Replacements in a nanobody directed at Avd

The target is the bacterial diversity-generating retroelement protein Avd.

Target sequence: MAASTTQAVPKLYDVILWLMGRVEKFPRSQKFTLGDRIVNISLDILDLLIEATYTRDRLALLRKANVQLEKLRYLIRICHDLKLLSAKQYAYVSNEINEAGKLLGGWIRSQSSSS

Starting nanobody sequence: QVQLVESGGGLVQAGGSLRLSCAASGYTSSILLMGWYRQAPGKERELVAGILRIGDYKYYADSVKGRFTISRDNAKNTVYLQMNSLKPEDTAVYYCAAYLKGDKYTRYWGQGTQVTVSS

Predicted structure:
């Protein structure tokens, strides 16, 4: 088993599940549009990172996940602008996404120098 | 195309315990994530706990941390929710959900099982 374990997967898992819980509380006008988009991008990130854990040549998967994470950051900012998240909720999720991004970035750098 | 069947709900006194089960059947190999949601009368549905099909990644809402435990038995395609130290505010219909990988992620729901906690 590869020892390229990163804390990106558990960190993103926690953030994604938290977001899925928040989306359940969105007003119907945004829940099945913006909310669904957030959920789908979030699960795509998770799926890519799980696959990367079991793939030797994982750099492409990680870079794709990183692009999706950037899209998620933008969607979360829209949630904040539309007042779908409280100031406290936005601060929390923004910080958690930033930390997850640092972990993912570290994982990518480790694969770029090793491969 | 997954069917989810919950069981294990019922009436219990505050401080008691219940164990919910969710058996998945059909195209279960595509399941990425399973979870438990609950909805009390007049309230919005909320995510309670979640578990990945692969790995030891579990999630709990703050309201249930330390009291509820989610687990799985992959051989039986079954997810469990052990609910300890139950409170009247845990009274709700509990729904099992599964997210399946495809062109986009599809969420499947069970029928729900009633949990009633009397004081």
């Amino acid at each position: 088993m590869a020892a390229s374990t990163t804390q990106a997967v558990p960190k993103l898992y926690d953030v994604i599940l938290w977001l899925m819980g928040r989306v359940e509380k969105f007003p119907r006008s945004q829940k099945f549009t913006l909310g669904d988009r957030i959920v789908n991008i979030s699960l795509d990130i998770l799926d890519l990172l799980i696959e990367a854990t079991y793939t030797r040549d994982r750099l492409a998967l990680l870079r794709k996940a990183n692009v999706q994470l950037e899209k998620l950051r933008y969607l979360i900012r829209i949630c904040h602008d539309l007042k779908l998240l409280s100031a406290k909720q936005y601060a929390y999720v923004s910080n958690e996404i930033n930390e997850a991004g640092k972990l993912l970035g570290g994982w990518i750098r480790s694969q770029s120098s090793s491969s | 195309q997954v069917q989810l069947v919950e069981s294990g709900g019922g009436l219990v006194q505050a401080g008691g315990s219940l164990r919910l089960s969710c058996a998945a059947s059909g195209y279960t190999s595509s399941i990425l994530l399973m979870g438990w949601y609950r909805q009390a009368p007049g309230k919005e549905r909320e995510l309670v706990a979640g578990i990945l099909r692969i790995g030891d990644y579990k999630y709990y809402a703050d309201s249930v941390k330390g009291r509820f435990t989610i687990s799985r038995d992959n051989a039986k395609n079954t997810v469990y929710l052990q609910m300890n130290s139950l409170k009247p505010e845990d009274t709700a219909v509990y729904y099992c959900a599964a997210y399946l990988k495809g062109d986009k992620y599809t969420r499947y729901w069970g029928q729900g099982t009633q949990v009633t906690v009397s004081s």

Every structure and binding effect described here is a computational prediction, not a measurement.

1. Scoring of L33V+Y57R+Y99P places its predicted binding far below that of the starting design, which remains the current lead. In the lead, binder L33 rests on target L17 and M20, and binder Y99 on target M20 and L43. Binder Y57 covers target V9, P10 and Y13, with a backbone hydrogen bond to the last. The variant cannot be placed reliably on Avd. Lost hydrophobic packing is a plausible cause, but no single replacement can be blamed.

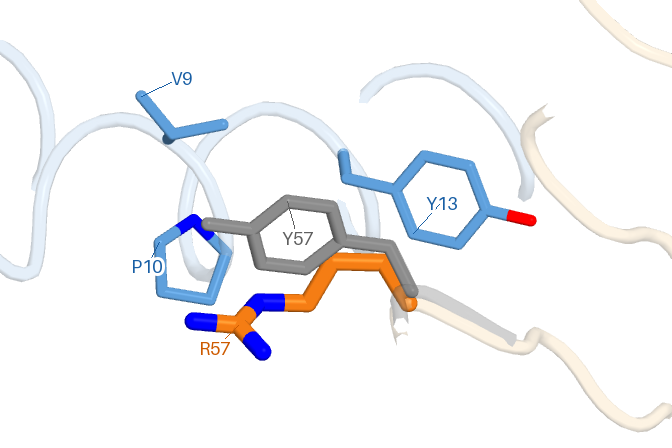
Y57R, overlaid on the earlier design's pose near target V9, P10 and Y13, with the old side chain gray, the new one orange and target residues blue. The close-ups each come from a single predicted structure, whose polar contacts are dashed; the text follows the consensus of the predictions, so the two can differ.

2. The predicted effect of L32H is that binding gets much weaker. This CDR1 position gives up packing against target L43 and forms a hydrogen bond to target D47. The polar contact apparently does not make up for the nonpolar one.

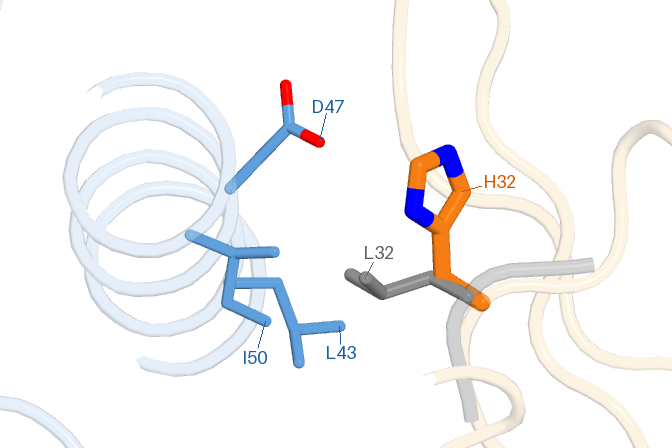
L32H beside target L43, D47 and I50.

3. The Y59F variant's affinity is estimated to be far lower than that of the current lead. Binder Y59, in CDR2, lies against target Y13, L17 and W18, whereas phenylalanine yields no dependable model of the complex. Only a hydroxyl is removed, and the lead's contacts do not explain why it matters so much.

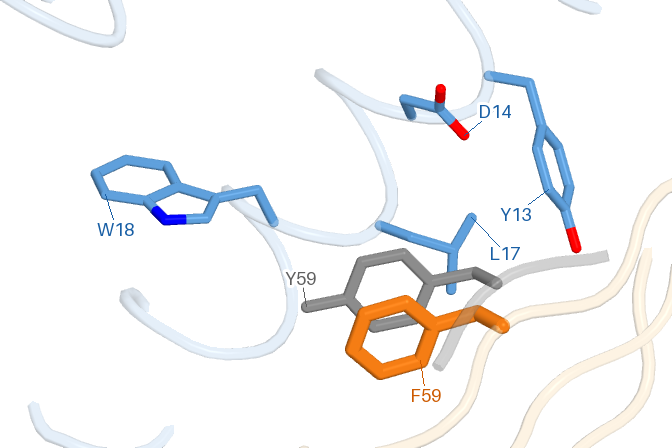
Y59F with target Y13, D14, L17 and W18.

4. Following K104N, the nanobody is expected to bind about as strongly as before. The CDR3 lysine only grazes target N40. Asparagine settles against that residue without evident benefit and is not kept.

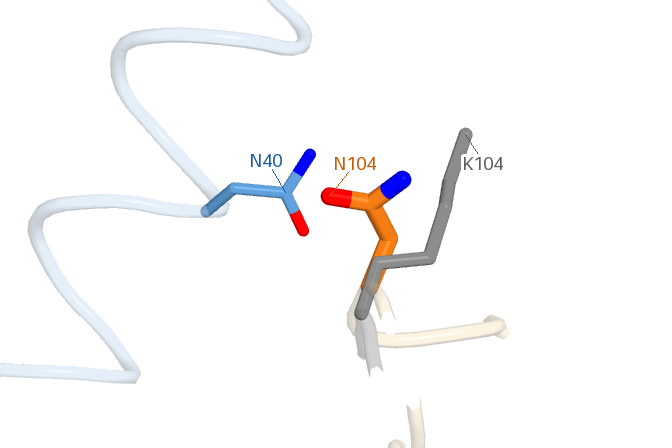
K104N next to target N40.

5. For the G55L variant, the computed strength of binding grows. Glycine at this CDR2 position has no lasting contact with Avd, while leucine reaches target I50 and Y54. Covering these hydrophobic side chains probably supplies the gain, and the variant becomes the current lead.

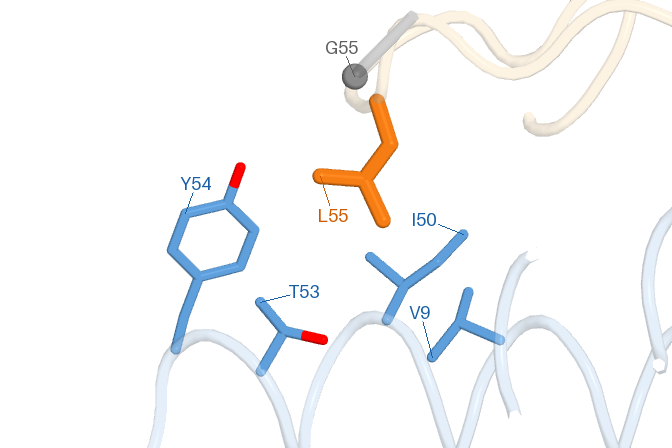
G55L with target V9, I50, T53 and Y54.

6. Binding is modelled for I51V+Y57D+Y59V, and the result is a large loss relative to the current lead. In the lead, binder I51 makes a backbone hydrogen bond to target Y13, and the two binder tyrosines together cover target V9, P10, Y13, L17 and W18. The variant's placement is uncertain. Removing both rings may strip much of this packing, although the three effects cannot be separated.

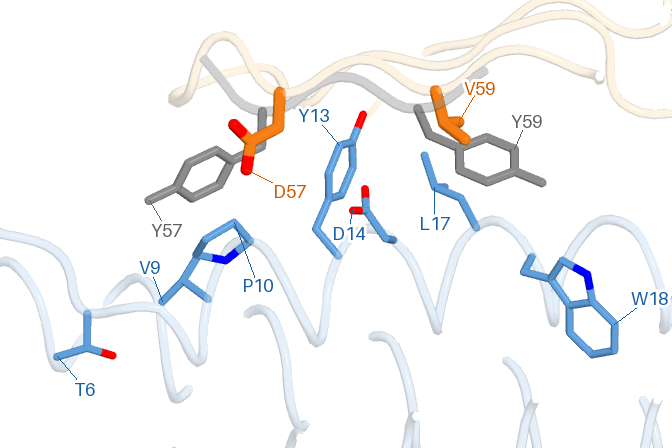
Y57D and Y59V near target V9, P10, Y13, L17 and W18.

7. Scoring of K58T places its predicted binding about level with the current lead, which is retained. Lysine and threonine alike only brush target Y13 and D14, suggesting that this CDR2 side chain contributes little.

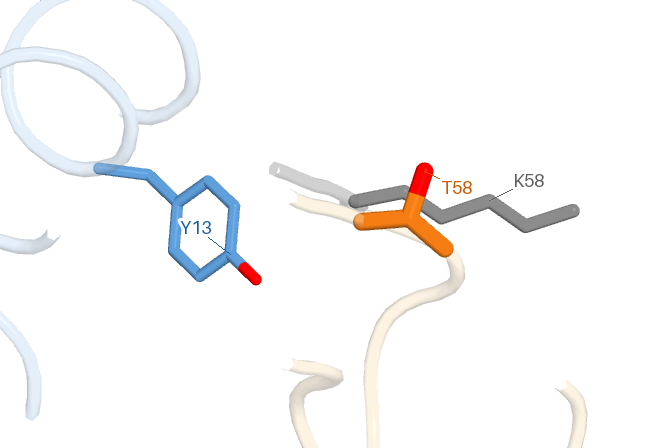
K58T beside target Y13.

8. The expected effect of I54W+Y59N+Y99I is that binding gets much weaker. Binder position 54 trades packing on target Y54 for a backbone hydrogen bond to it. Binder N59 gains a hydrogen bond to target D14 but does not reach target W18, while binder I99 still meets target M20 and L43. Elsewhere, binder L32 and L33 lose their packing, although binder L52 gains contact with target L46 and binder Y105 a hydrogen bond to target D44. The hydrophobic losses seem to outweigh these additions.

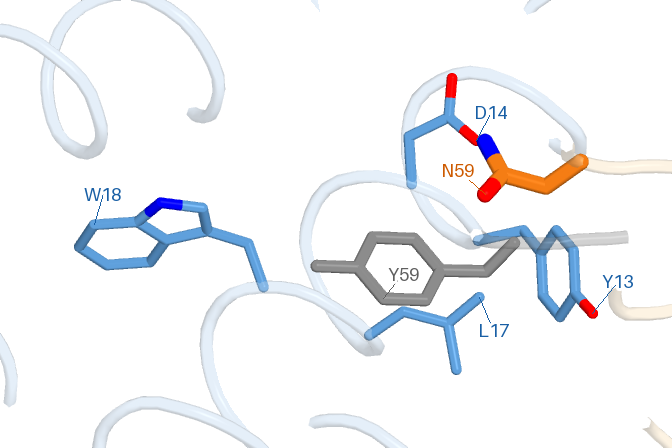
Y59N with target Y13, D14, L17 and W18.

9. The Y105W variant's affinity is estimated to be higher than that of the current lead. The CDR3 tyrosine lies on target N40, L43 and D44, with a backbone hydrogen bond to the first. Tryptophan loses that bond but still covers target N40 and L43, extends to target D47 and hydrogen-bonds to target D44. Its broad ring and NH donor plausibly suit a leucine flanked by acidic residues. This variant becomes the current lead.

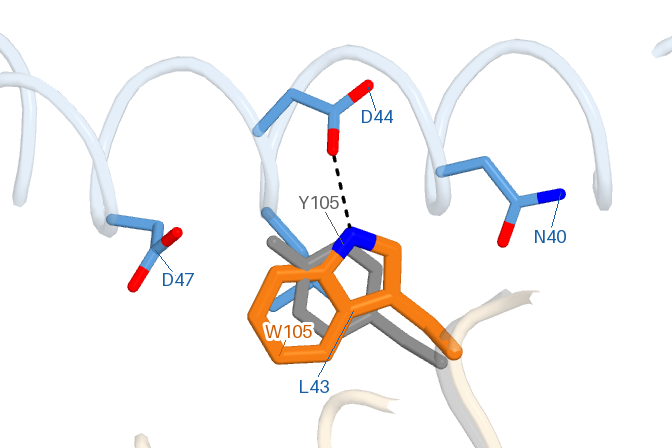
Y105W against target N40, L43, D44 and D47.

10. Following L52F, the nanobody is predicted to bind far more weakly. The CDR2 leucine touches target Y13 and I50, whereas phenylalanine touches target Y13 and L46. Binder L33 loses its packing on target L17 and M20, as does binder K101 on target D47, though binder W105 gains a backbone hydrogen bond to target N40. The bulkier ring may keep nearby side chains from seating closely.

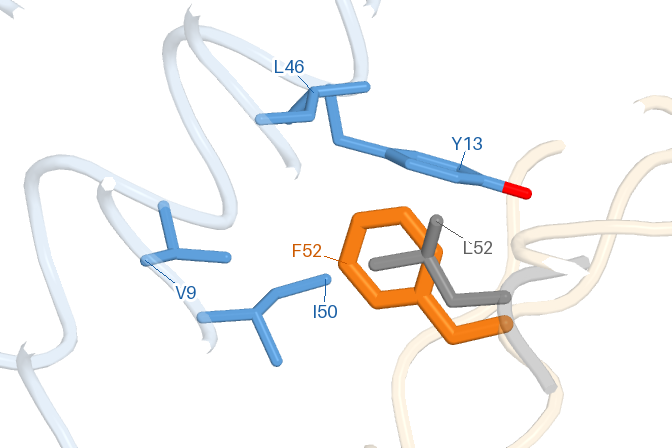
L52F among target V9, Y13, L46 and I50.

11. For K58T, now made in the lead carrying W105, the modelled strength of binding stays about the same. Contact with target Y13 and D14 is again marginal for both side chains, and the current lead is unchanged.

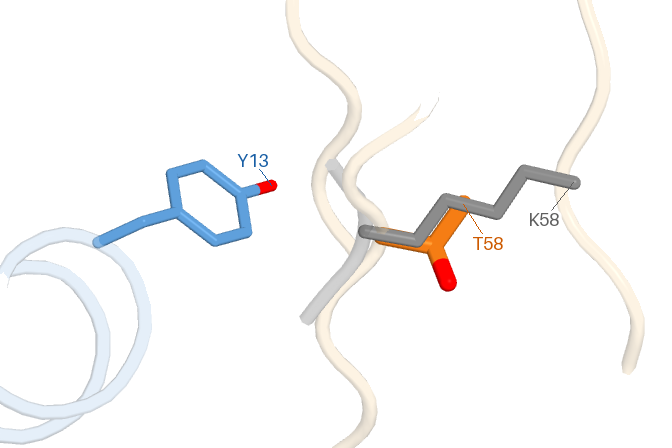
K58T near target Y13.

12. Binding is computed for Y57F, and the result is approximate parity with the current lead. Phenylalanine preserves the packing on target V9, P10 and Y13 and the backbone hydrogen bond to target Y13, while binder W105 adds packing on target D44. The hydroxyl appears dispensable here, unlike that of binder Y59. The replacement is not carried forward.

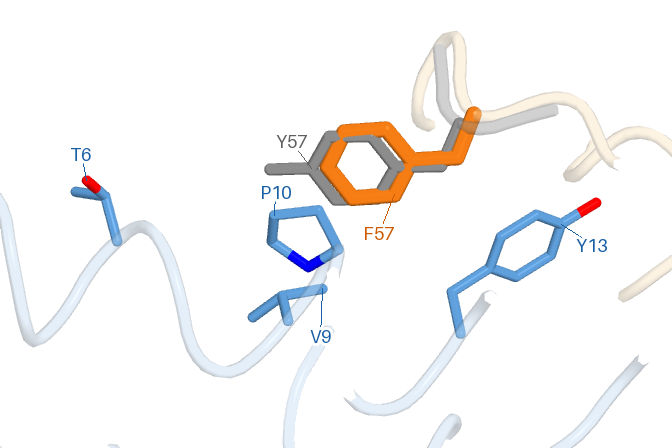
Y57F with target T6, V9, P10 and Y13.

13. Scoring of L55I+Y57H+Y59H places its predicted binding below the current lead. Binder I55 meets target I50 and Y54, where leucine in this lead meets only the latter, and both histidines keep the partners of the tyrosines they replace. The contacts therefore do not explain the decline, although smaller, more polar rings may cover the same surface less well.

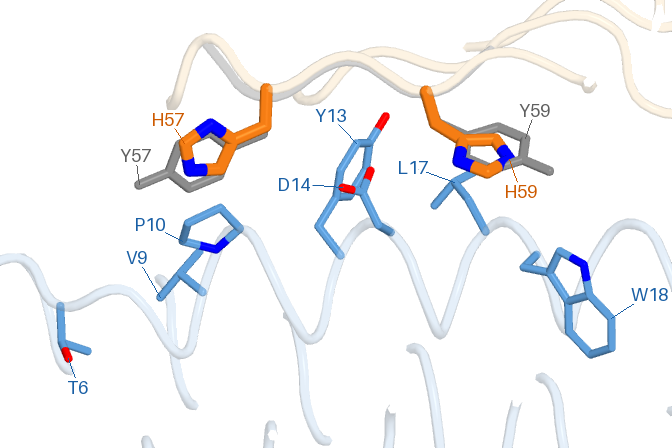
Y57H and Y59H near target V9, P10, Y13, L17 and W18.

14. The modelled effect of Y59Q is that binding gets much weaker. Glutamine stays against target Y13 and L17 and hydrogen-bonds to the backbone of target D14, but loses target W18. Binder W105 gains a backbone hydrogen bond to target N40. The added bonds appear to be a poor substitute for the fit of tyrosine.

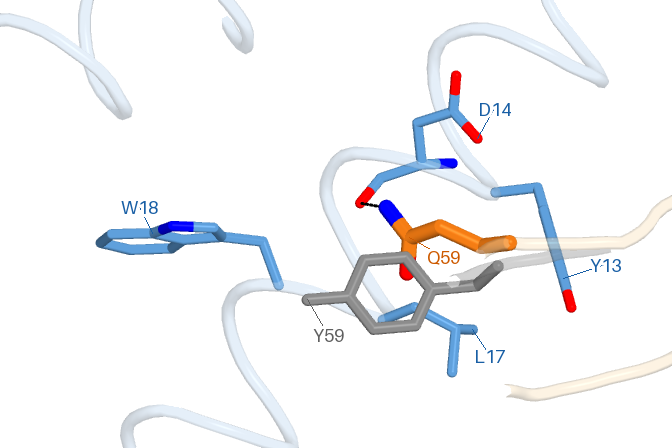
Y59Q with target Y13, D14, L17 and W18.

15. The I54S+D56P+K58T variant's affinity is estimated to be higher than that of the current lead. Binder S54 forms a backbone hydrogen bond to target Y54 in place of isoleucine's packing. Binder P56, like the aspartate before it, has no persistent target contact, and binder T58 only skims target Y13 and D14. K58T alone makes little difference, so the gain probably involves the other replacements, perhaps through proline stiffening CDR2, but neither is tested alone. All three enter the current lead.

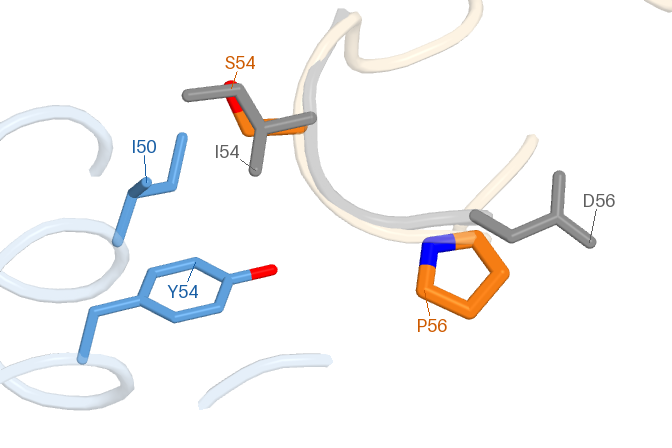
I54S and D56P near target I50 and Y54.

16. Following L33I+I51M+Y59L, the nanobody is expected to bind far more weakly. Binder L33 packs against target L17, whereas isoleucine only grazes target L17, L43 and L46. Binder M51 retains the backbone hydrogen bond to target Y13, and binder L59 exchanges target W18 for D14. Binder L47 also loses target G21, while binder W105 gains a backbone hydrogen bond to target N40. Looser packing is a likely cause, with no one replacement isolated, and the current lead stands.

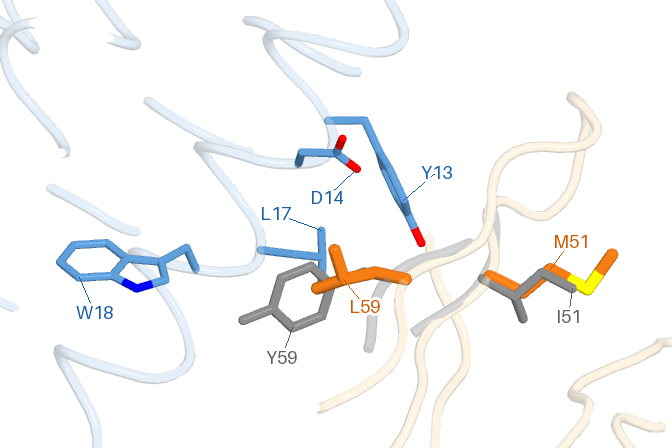
Y59L and I51M with target Y13, D14, L17 and W18.

The best design overall is variant 15, which carries I54S+G55L+D56P+K58T+Y105W. Its interface is modelled with confidence, and it is predicted to bind far better than the starting nanobody.

Final sequence: QVQLVESGGGLVQAGGSLRLSCAASGYTSSILLMGWYRQAPGKERELVAGILRSLPYTYYADSVKGRFTISRDNAKNTVYLQMNSLKPEDTAVYYCAAYLKGDKWTRYWGQGTQVTVSS

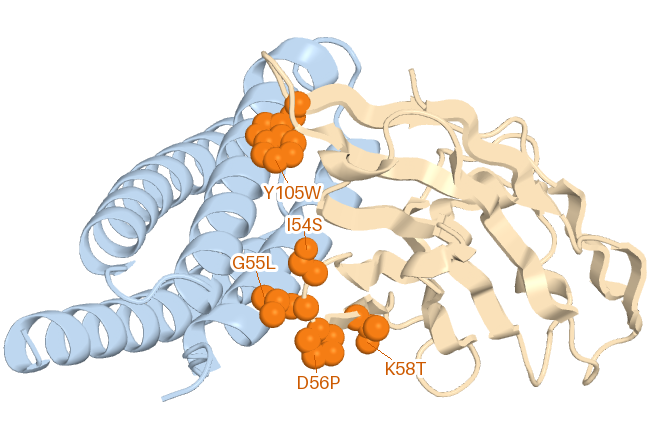
The whole final complex, with the target pale blue, the binder pale orange and side chains that differ from the start as orange spheres.

The predictions favor a binder that lays closely fitting hydrophobic side chains across the Avd helices. In CDR2, they favor tyrosine at 59 against target Y13, L17 and W18, tyrosine or phenylalanine at 57 against target V9, P10 and Y13, and leucines at 52 and 55 around target I50. Binder S54, P56 and T58 are favored as a set. In CDR1, leucines at 32 and 33 cover target L43 and L17, and in CDR3, tryptophan at 105 combines packing with a hydrogen bond to target D44.

Other contacts persist without those residues being varied: binder K101 and R107 form salt bridges to target D47 and E24, and binder framework residues Y37 and L47 add packing. Binder Y99 on target M20 and L43 is changed only in combinations, so its requirements remain open. The predictions argue against replacing binder Y59, even with phenylalanine, against a bulky ring at binder position 52, and against trading packing for hydrogen bonds at binder positions 32 and 59.